Tuning a minibinder against a VapC family toxin

The target is a VapC family toxin from a type II toxin-antitoxin system of Actinomycetes: MSSVLLDTHVVLWLATSPERVPPNLTASLTKAEHLFVSPVSAFELAQKARFGRLPQAEAVLARWGELLERMIATELPLTGSEMLHAGSLRWEHRDPFDRLIVAQAQLFGLTVATKDEAIRGFGAVSCEAWE

The starting binder is a 68-residue minibinder: EEESENETLPQRPARAKRRSSRKRRRFERRVARERGLDADSEEGEEAVVEEYERLLTTGLRRFFLDAQ

Backbone model:
Amino acid sequence: MSSVLLDTHVVLWLATSPERVPPNLTASLTKAEHLFVSPVSAFELAQKARFGRLPQAEAVLARWGELLERMIATELPLTGSEMLHAGSLRWEHRDPFDRLIVAQAQLFGLTVATKDEAIRGFGAVSCEAWE
Amino acid sequence: EEESENETLPQRPARAKRRSSRKRRRFERRVARERGLDADSEEGEEAVVEEYERLLTTGLRRFFLDAQ
């Protein structure tokens, strides 16, 4: 039984380039009891789209709520508690998006689906197998 | 001051999981209905897994990019 928090690139790839998601990860997500998405991912995608880095992100952002409904994913609440926890992590990694993903995963008891080596190497949260 | 149990805030993870469970149950019932199956049967459960795998590998992309 697993409850999984999807990192930003996983959300985007499922919607736009599912072949970039490893088959073992897809199998795990199909069997997971709960899939969650963080509001942090919406912010990250919006920021990157504004800078022209993610040309397909506009369709995802325009229909964010519909994406989550069709993915059968639930958006986590985001409160000051998550912000404080993320800012306080004893982790030299400075990326605020990664810190917030880890913080929410810890507070909600979630496994993280991510390719990000910094998150996977930190050891503070369990990660789904990548490949 | 309030109970220490409230300070651990177990309600937030449980509430999030209840919302997720309702959403998933709605999906399960929809898939079963569309295929003429009982959502609680083994056949209904297999149909849900099959449909969800299709969704994650193909269906989302078709909806957002291929305009299917």
């Amino acid at each position: 039984m697993s409850s999984v928090l999807l990192d930003t690139h996983v959300v985007l790839w499922l919607a736009t380039s599912p072949e970039r998601v490893p088959p073992n990860l897809t199998a795990s997500l199909t069997k997971a009891e709960h899939l969650f998405v963080s509001p942090v991912s919406a912010f990250e995608l919006a920021q990157k789209a504004r800078f022209g880095r993610l040309p397909q992100a506009e369709a995802v952002l325009a229909r964010w709520g519909e994406l989550l409904e069709r993915m059968i994913a639930t958006e986590l609440p985001l409160t000051g508690s998550e912000m404080l926890h993320a800012g306080s992590l004893r982790w030299e990694h400075r990326d605020p998006f990664d810190r917030l993903i880890v913080a929410q995963a810890q507070l909600f008891g979630l496994t993280v689906a991510t390719k990000d080596e910094a998150i996977r190497g930190f050891g503070a949260v369990s990660c789904e197998a990548w490949e | 001051e309030e109970e220490s149990e409230n300070e651990t805030l177990p309600q937030r993870p449980a509430r999030a999981k209840r919302r997720s469970s309702r959403k998933r149950r709605r999906f399960e019932r929809r898939v079963a209905r569309e295929r003429g199956l009982d959502a609680d049967s083994e056949e209904g459960e297999e149909a849900v897994v099959e449909e969800y795998e299709r969704l994650l590998t193909t269906g989302l992309r078709r909806f957002f990019l291929d305009a299917q």

The binder meets the site with two helices. Helix 1 lies across target H34, F36, I72 and F108 and forms salt bridges with target E69 and E82. Helix 2 covers a largely hydrophobic surface made of target L14, A15, L29, L67 and M71, bordered by target R63, E66 and R70.

All structures and binding effects here come from a computer model, not from experiment. Each mutant is built on and compared with the baseline, meaning the best design so far. Mutations are always in the binder, and target residues are labelled as such.

1. R12E with K17Q is predicted to leave binding about the same. Reversing the charge at position 12 removes the salt bridge to target E82, but E12 still rests on target F108, and Q17 keeps the lysine's contact with target H34. The salt bridge therefore seems dispensable. The starting design remains the baseline.

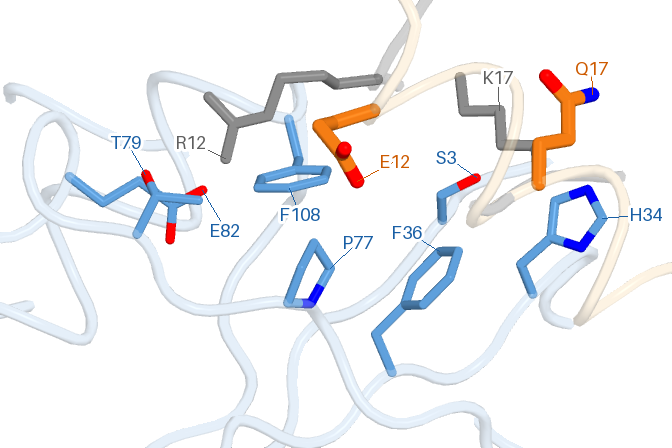
R12E and K17Q near target H34, E82 and F108, with old side chains in gray, new ones in orange and target residues in blue. In every panel, a dashed line is a polar contact in that particular model; the text goes by what most predictions agree on, which may be fewer bonds.

2. K23N and E53S bring no appreciable change in predicted binding, and neither is kept. The shorter N23 gives up a salt bridge to target E69 and a hydrogen bond to the backbone of target A73, and only brushes target I72 and T74. Position 53 grazes target T30 either way. The contacts do not explain why these losses cost so little.

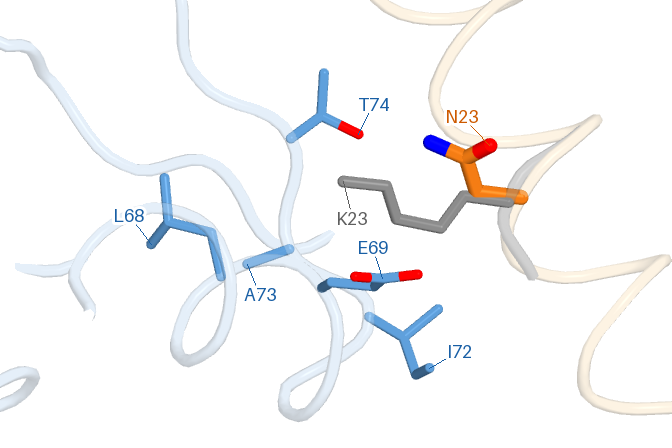
K23N beside target E69, I72, A73 and T74.

3. R12Q with L60F is predicted to diminish binding. L60 sits against target L14, R70 and M71, whereas F60 trades target L14 for A15 and L67, and binder R61 leaves target P18. Q12 loses the salt bridge to target E82, but mutant 1 tolerates that loss, so a poorer fit of the ring at 60 is the likelier cause.

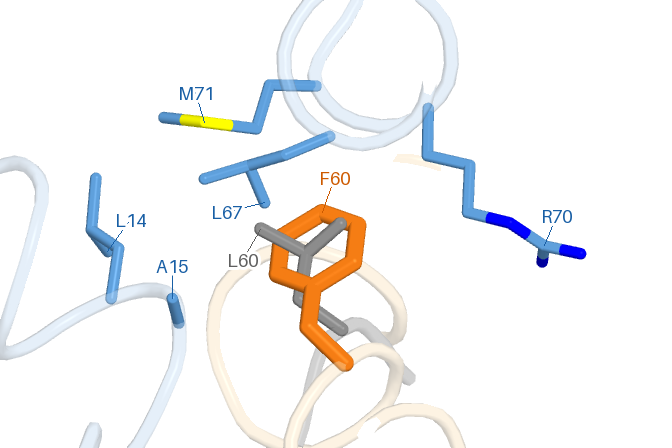
L60F among target L14, A15, L67, R70 and M71.

4. Together, R24M and Y52L are predicted to diminish binding sharply. In the baseline, R24 hydrogen bonds to the backbone of target A32, while Y52 bonds to the backbone of target M71 and lies against target T30, L35 and I72. Neither new side chain can form such bonds, which may matter, but the mutant cannot be placed reliably on the target.

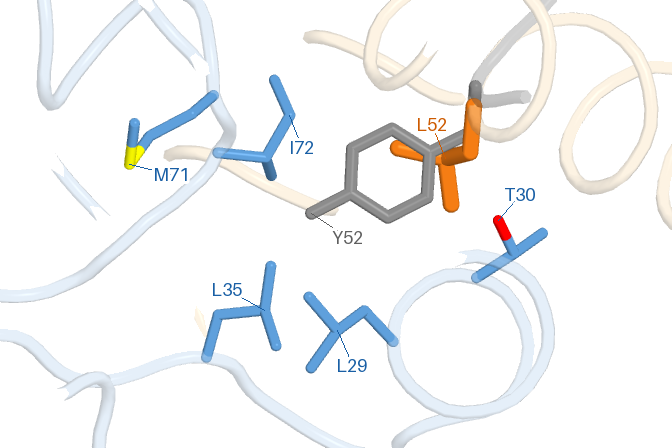
Y52L with target T30, L35, M71 and I72.

5. The combination K17Y, L55W and L60I is predicted to diminish binding. Y17 extends from target H34 to S3, F36 and L110 and bonds to the backbone of target F108, while W55 leans on target R70. I60, like F60, loses target L14 and picks up A15. Added contacts evidently do not guarantee a gain, and the leucine's shape may count for more.

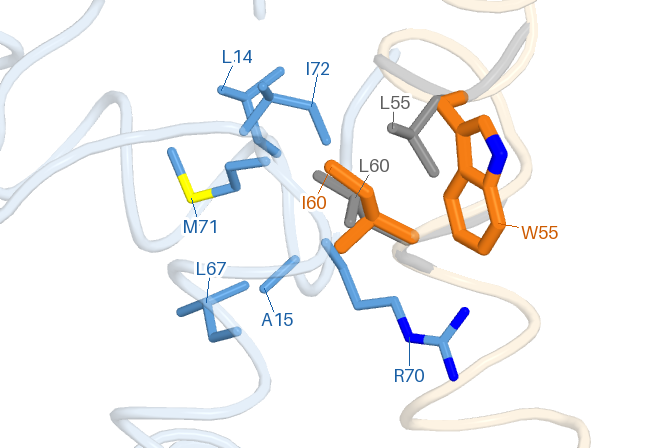
L60I and L55W near target L14, A15, R70 and M71.

6. With S21A, F27V and F64Q, predicted binding is greatly diminished. A21 still skims target H34, and V27 still meets target I72. The larger change is at 64, where a ring lying on target A15, R63 and L67 becomes an amide that contacts target T16. Lost hydrophobic cover is a plausible cause, though F64Q is not tested alone.

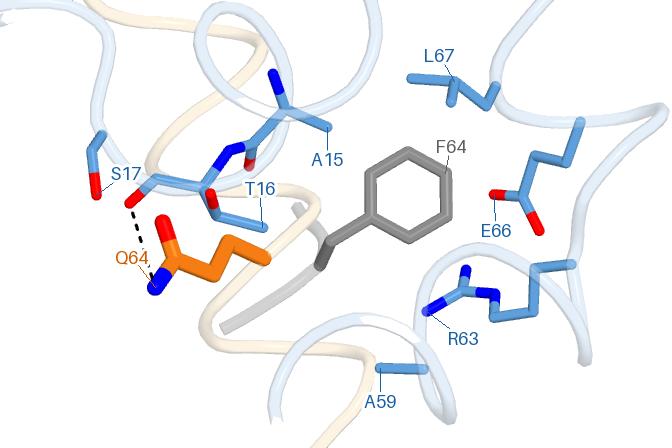
F64Q near target A15, T16, R63 and L67.

7. F27L plus L60W is predicted to diminish binding severely. The baseline has F27 on target I72 and L60 against target L14, R70 and M71. Tryptophan may be too bulky for the leucine's place, but there is no dependable model of this complex in which to check.

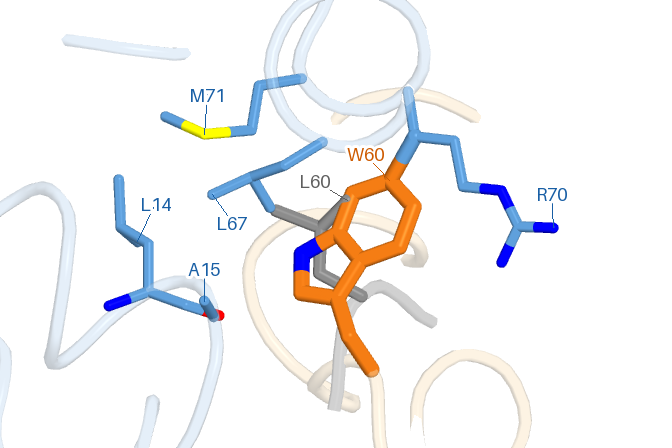
L60W with target L14, L67, R70 and M71.

8. A16M and F63Q are predicted to diminish binding. M16 keeps the alanine's contacts with target F36 and F108 and adds target P77. F63 spans target R63, E66 and R70, whereas Q63 holds only target R70, albeit with a hydrogen bond. A flat ring may suit these long charged side chains better, although crowding at 16 could also contribute.

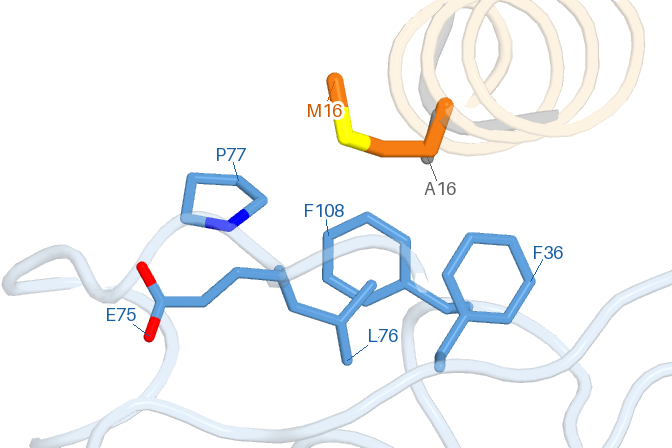
A16M beside target F36, P77 and F108.

9. Pairing K17H with L55Y diminishes predicted binding. H17 keeps target H34, adds target F36 and hydrogen bonds to target S3. Y55 settles on target R70, which leucine hardly reaches. These gains do not explain the result, though mutant 5 also puts rings at both positions and also falls behind.

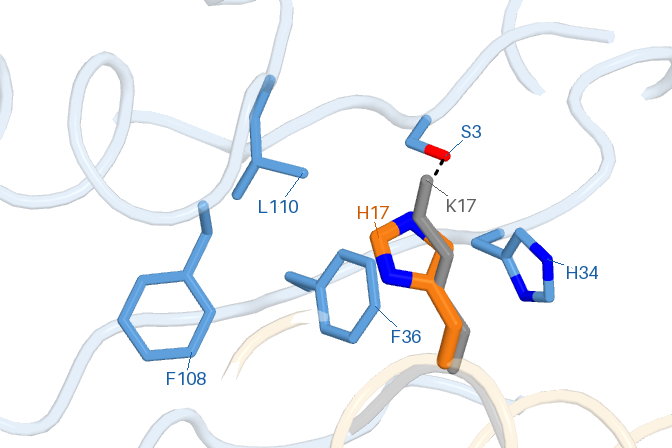
K17H near target S3, H34 and F36.

10. R19F with Y52V is predicted to diminish binding greatly. R19 normally lies on target T74, and the small V52 cannot reproduce the tyrosine's hydrogen bond to the backbone of target M71. As in mutant 4, a design with an aliphatic residue at 52 has no reliable placement, but the partner mutation may share the blame.

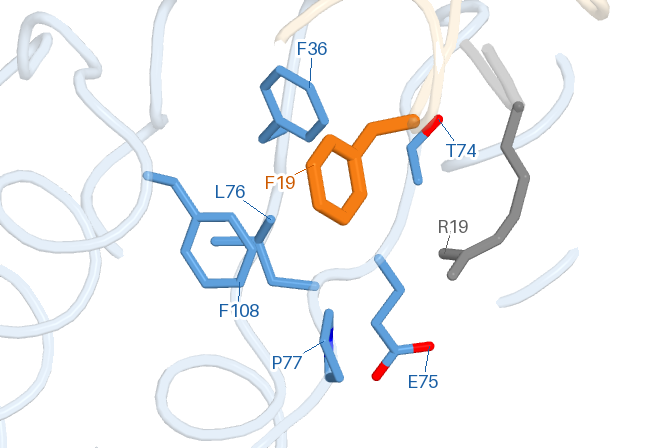
R19F with target T74, E75 and P77.

11. R24H, Y52F and L56E together are predicted to diminish binding steeply. F52 keeps the ring but lacks the hydroxyl, H24 is shorter than the arginine that reaches target A32, and E56 brings a charge where leucine touches target L29. Any of these could hurt, and the modelled arrangement is too uncertain to separate them.

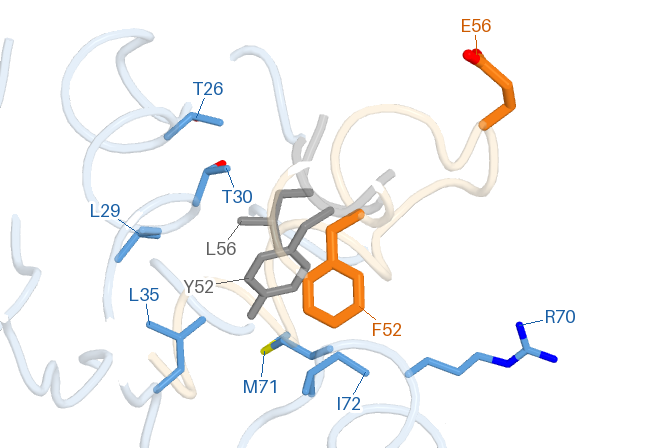
Y52F and L56E near target L29, T30 and M71, with the mutant laid onto the earlier design's pose.

12. The mutant carrying K17Q, R19G and E53D shows diminished predicted binding. Q17 retains target H34, as in mutant 1, and position 53 stays at the fringe near target T30. G19 loses most of the arginine's contact with target T74. Since glycine also tends to destabilize helices, R19G is the leading suspect.

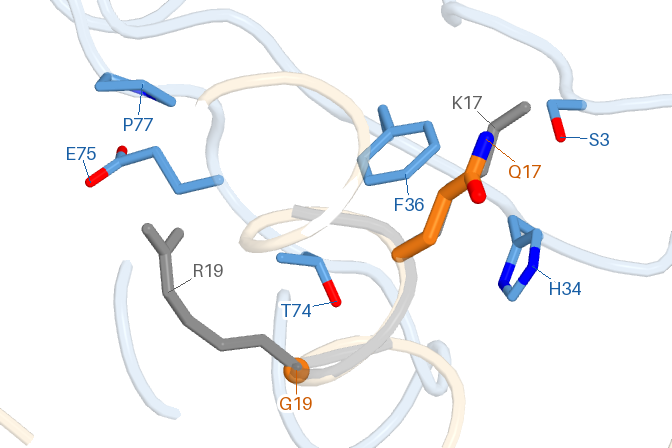
K17Q and R19G near target H34, F36 and T74.

13. L56V with L60D is predicted to diminish binding drastically. The original leucines cover target L29, L14 and M71. Valine has less reach, and aspartate would bury a charge against nonpolar side chains. That reasoning rests on chemistry alone, because the mutant yields no trustworthy bound structure.

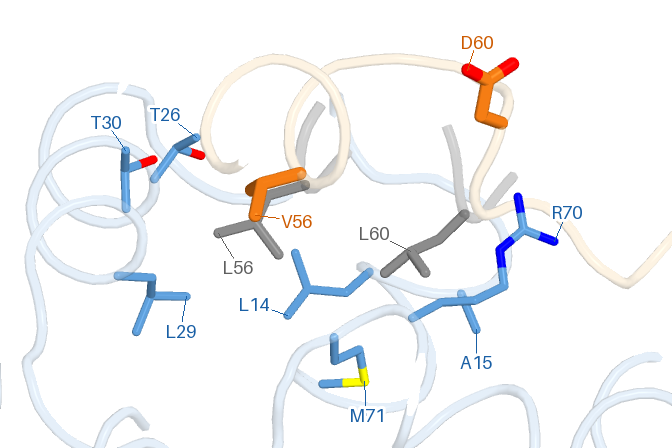
L56V and L60D with target L14, L29, R70 and M71.

14. E3P, L55I and F63Y are predicted to boost binding. Y63 preserves the ring's packing against target R63, E66 and R70 and now hydrogen bonds to each, while binder L60 gains target L67. Position 3 lies in a loop with no lasting target contact, and I55 only grazes target R70. F63Y is thus the probable source, though it is not isolated. All three mutations enter the new baseline.

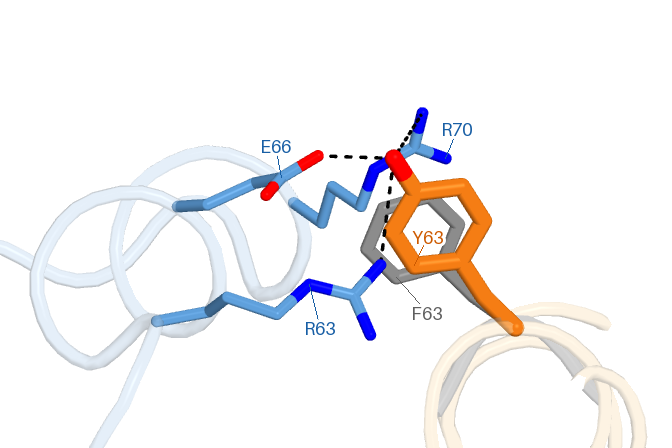
F63Y beside target R63, E66 and R70.

15. Against this baseline, R12T, L60Y and L65M are predicted to diminish binding sharply. T12 loses the arginine's polar links to target T79 and E82. Y60 makes a backbone hydrogen bond with target A15 but leaves target L14 and M71, and M65 lets go of target T16 and Q56. Both helices lose contacts, so the cost may be shared.

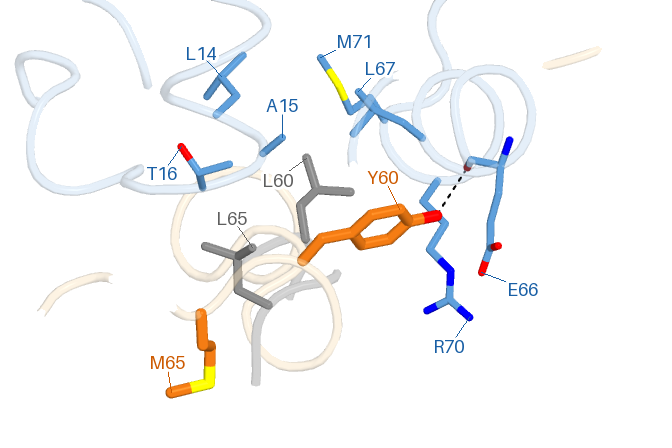
L60Y and L65M near target L14, A15, T16 and M71.

16. Introducing K17E, S20M and K23R greatly diminishes predicted binding. E17 comes away from target H34 and F36, and M20 lacks the serine's hydrogen bond to target H34. R23 still touches target E69, but without the salt bridge. Binder R12, A16 and R19 lose interactions too, suggesting that helix 1 as a whole sits less well.

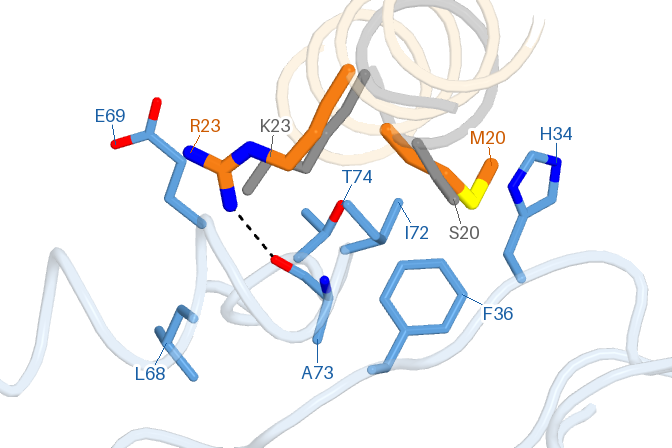
K23R and S20M near target H34, E69, I72 and T74.

17. L60K with Y63H is predicted to diminish binding severely. K60 abandons target L14, L67, R70 and M71 and merely brushes target A15. H63 keeps none of the tyrosine's contacts, and binder R61 and F64 also lose some. A charge facing the hydrophobic patch may be lifting this end of helix 2.

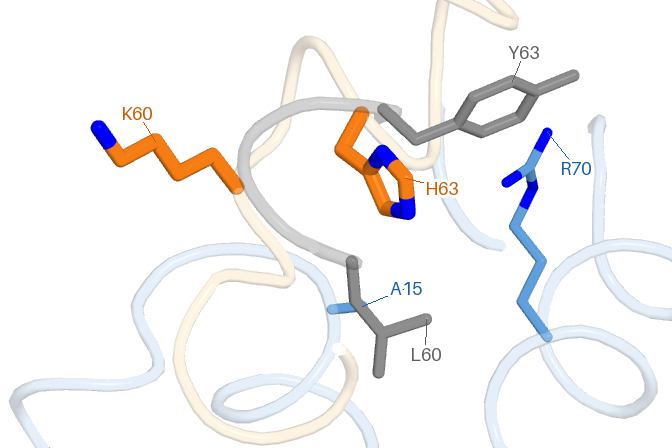
L60K and Y63H near target A15 and R70, with the old binder laid onto the new pose.

18. F27N and F64M are predicted to diminish binding. N27 maintains contact with target I72. M64 keeps target R63 but shifts from target L67 and R70 toward A59 and V60. Both replacements tried at 64 lose target L67, which argues for phenylalanine, although each comes with the loss of the ring at 27.

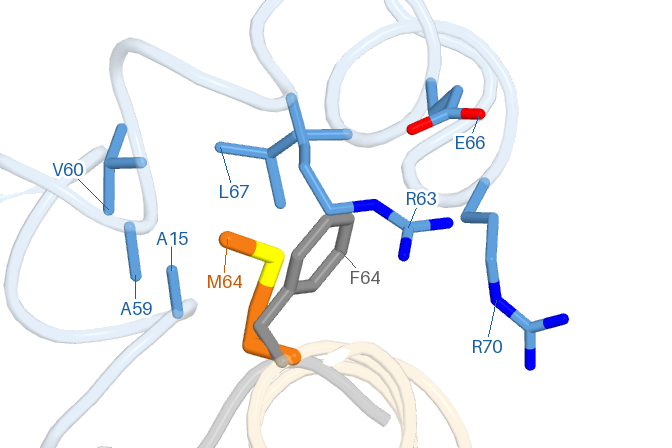
F64M among target A59, V60, R63 and L67.

19. Y52K with L65I is predicted to boost binding, and both mutations are kept. K52 gives up target I72 and the bond to target M71, stays on target T30, and hydrogen bonds to the backbones of target L29 and A32. I65 retains target T16 but not Q56. Lysine and tyrosine can both donate a hydrogen bond to a backbone carbonyl, while leucine, valine and phenylalanine side chains cannot. This may explain the pattern at 52, though none is tested alone.

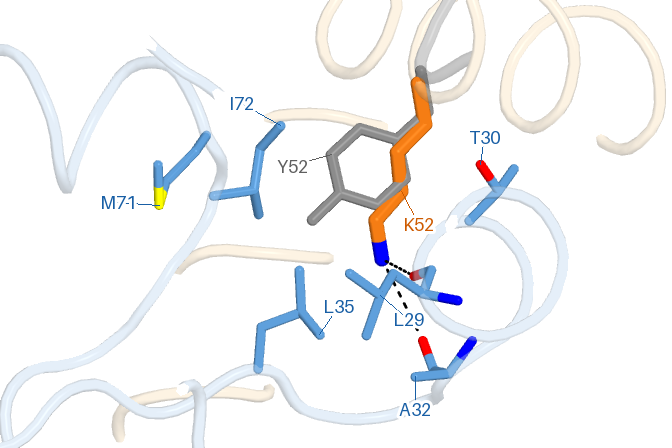
Y52K near target L29, T30, A32 and M71.

The best design overall is mutant 19, which carries E3P, Y52K, L55I, F63Y and L65I. Its interface is modelled with confidence, and it is predicted to bind better than the start.

Its sequence is: EEPSENETLPQRPARAKRRSSRKRRRFERRVARERGLDADSEEGEEAVVEEKERILTTGLRRYFIDAQ

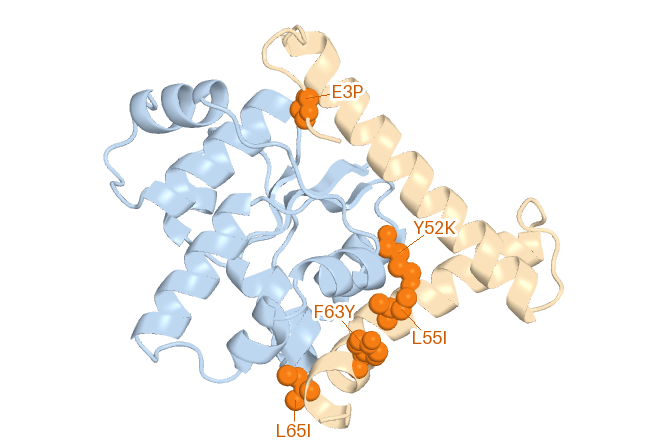
The final complex, with the target in pale blue, the binder in pale orange and side chains that differ from the start as orange spheres.

On helix 2, the predictions favor a hydrophobic center with hydrogen bonding at its edges. L60 covers target L14, L67 and M71, supported by L56 on target L29 and F64 on target L67. Position 63 appears best served by tyrosine, which offers both a ring and a hydroxyl to target R63, E66 and R70. Position 52 seems to need a long hydrogen bond donor that reaches the target backbone.

On helix 1, they favor keeping the small A16 and S20 against target F36, with S20 bonded to target H34, along with R19 on target T74, R24 near target E33 and F27 on target I72. The starting salt bridges from positions 12 and 23 appear optional.

The changes to avoid are replacing L60, whether with an aromatic, charged or beta-branched residue, putting a purely nonpolar side chain at 52, and removing the six-membered rings at 63 and 64. Rings at 17 and 55 and glycine at 19 also look unfavorable. Because every mutant combines mutations, each of these preferences remains an inference from the predictions.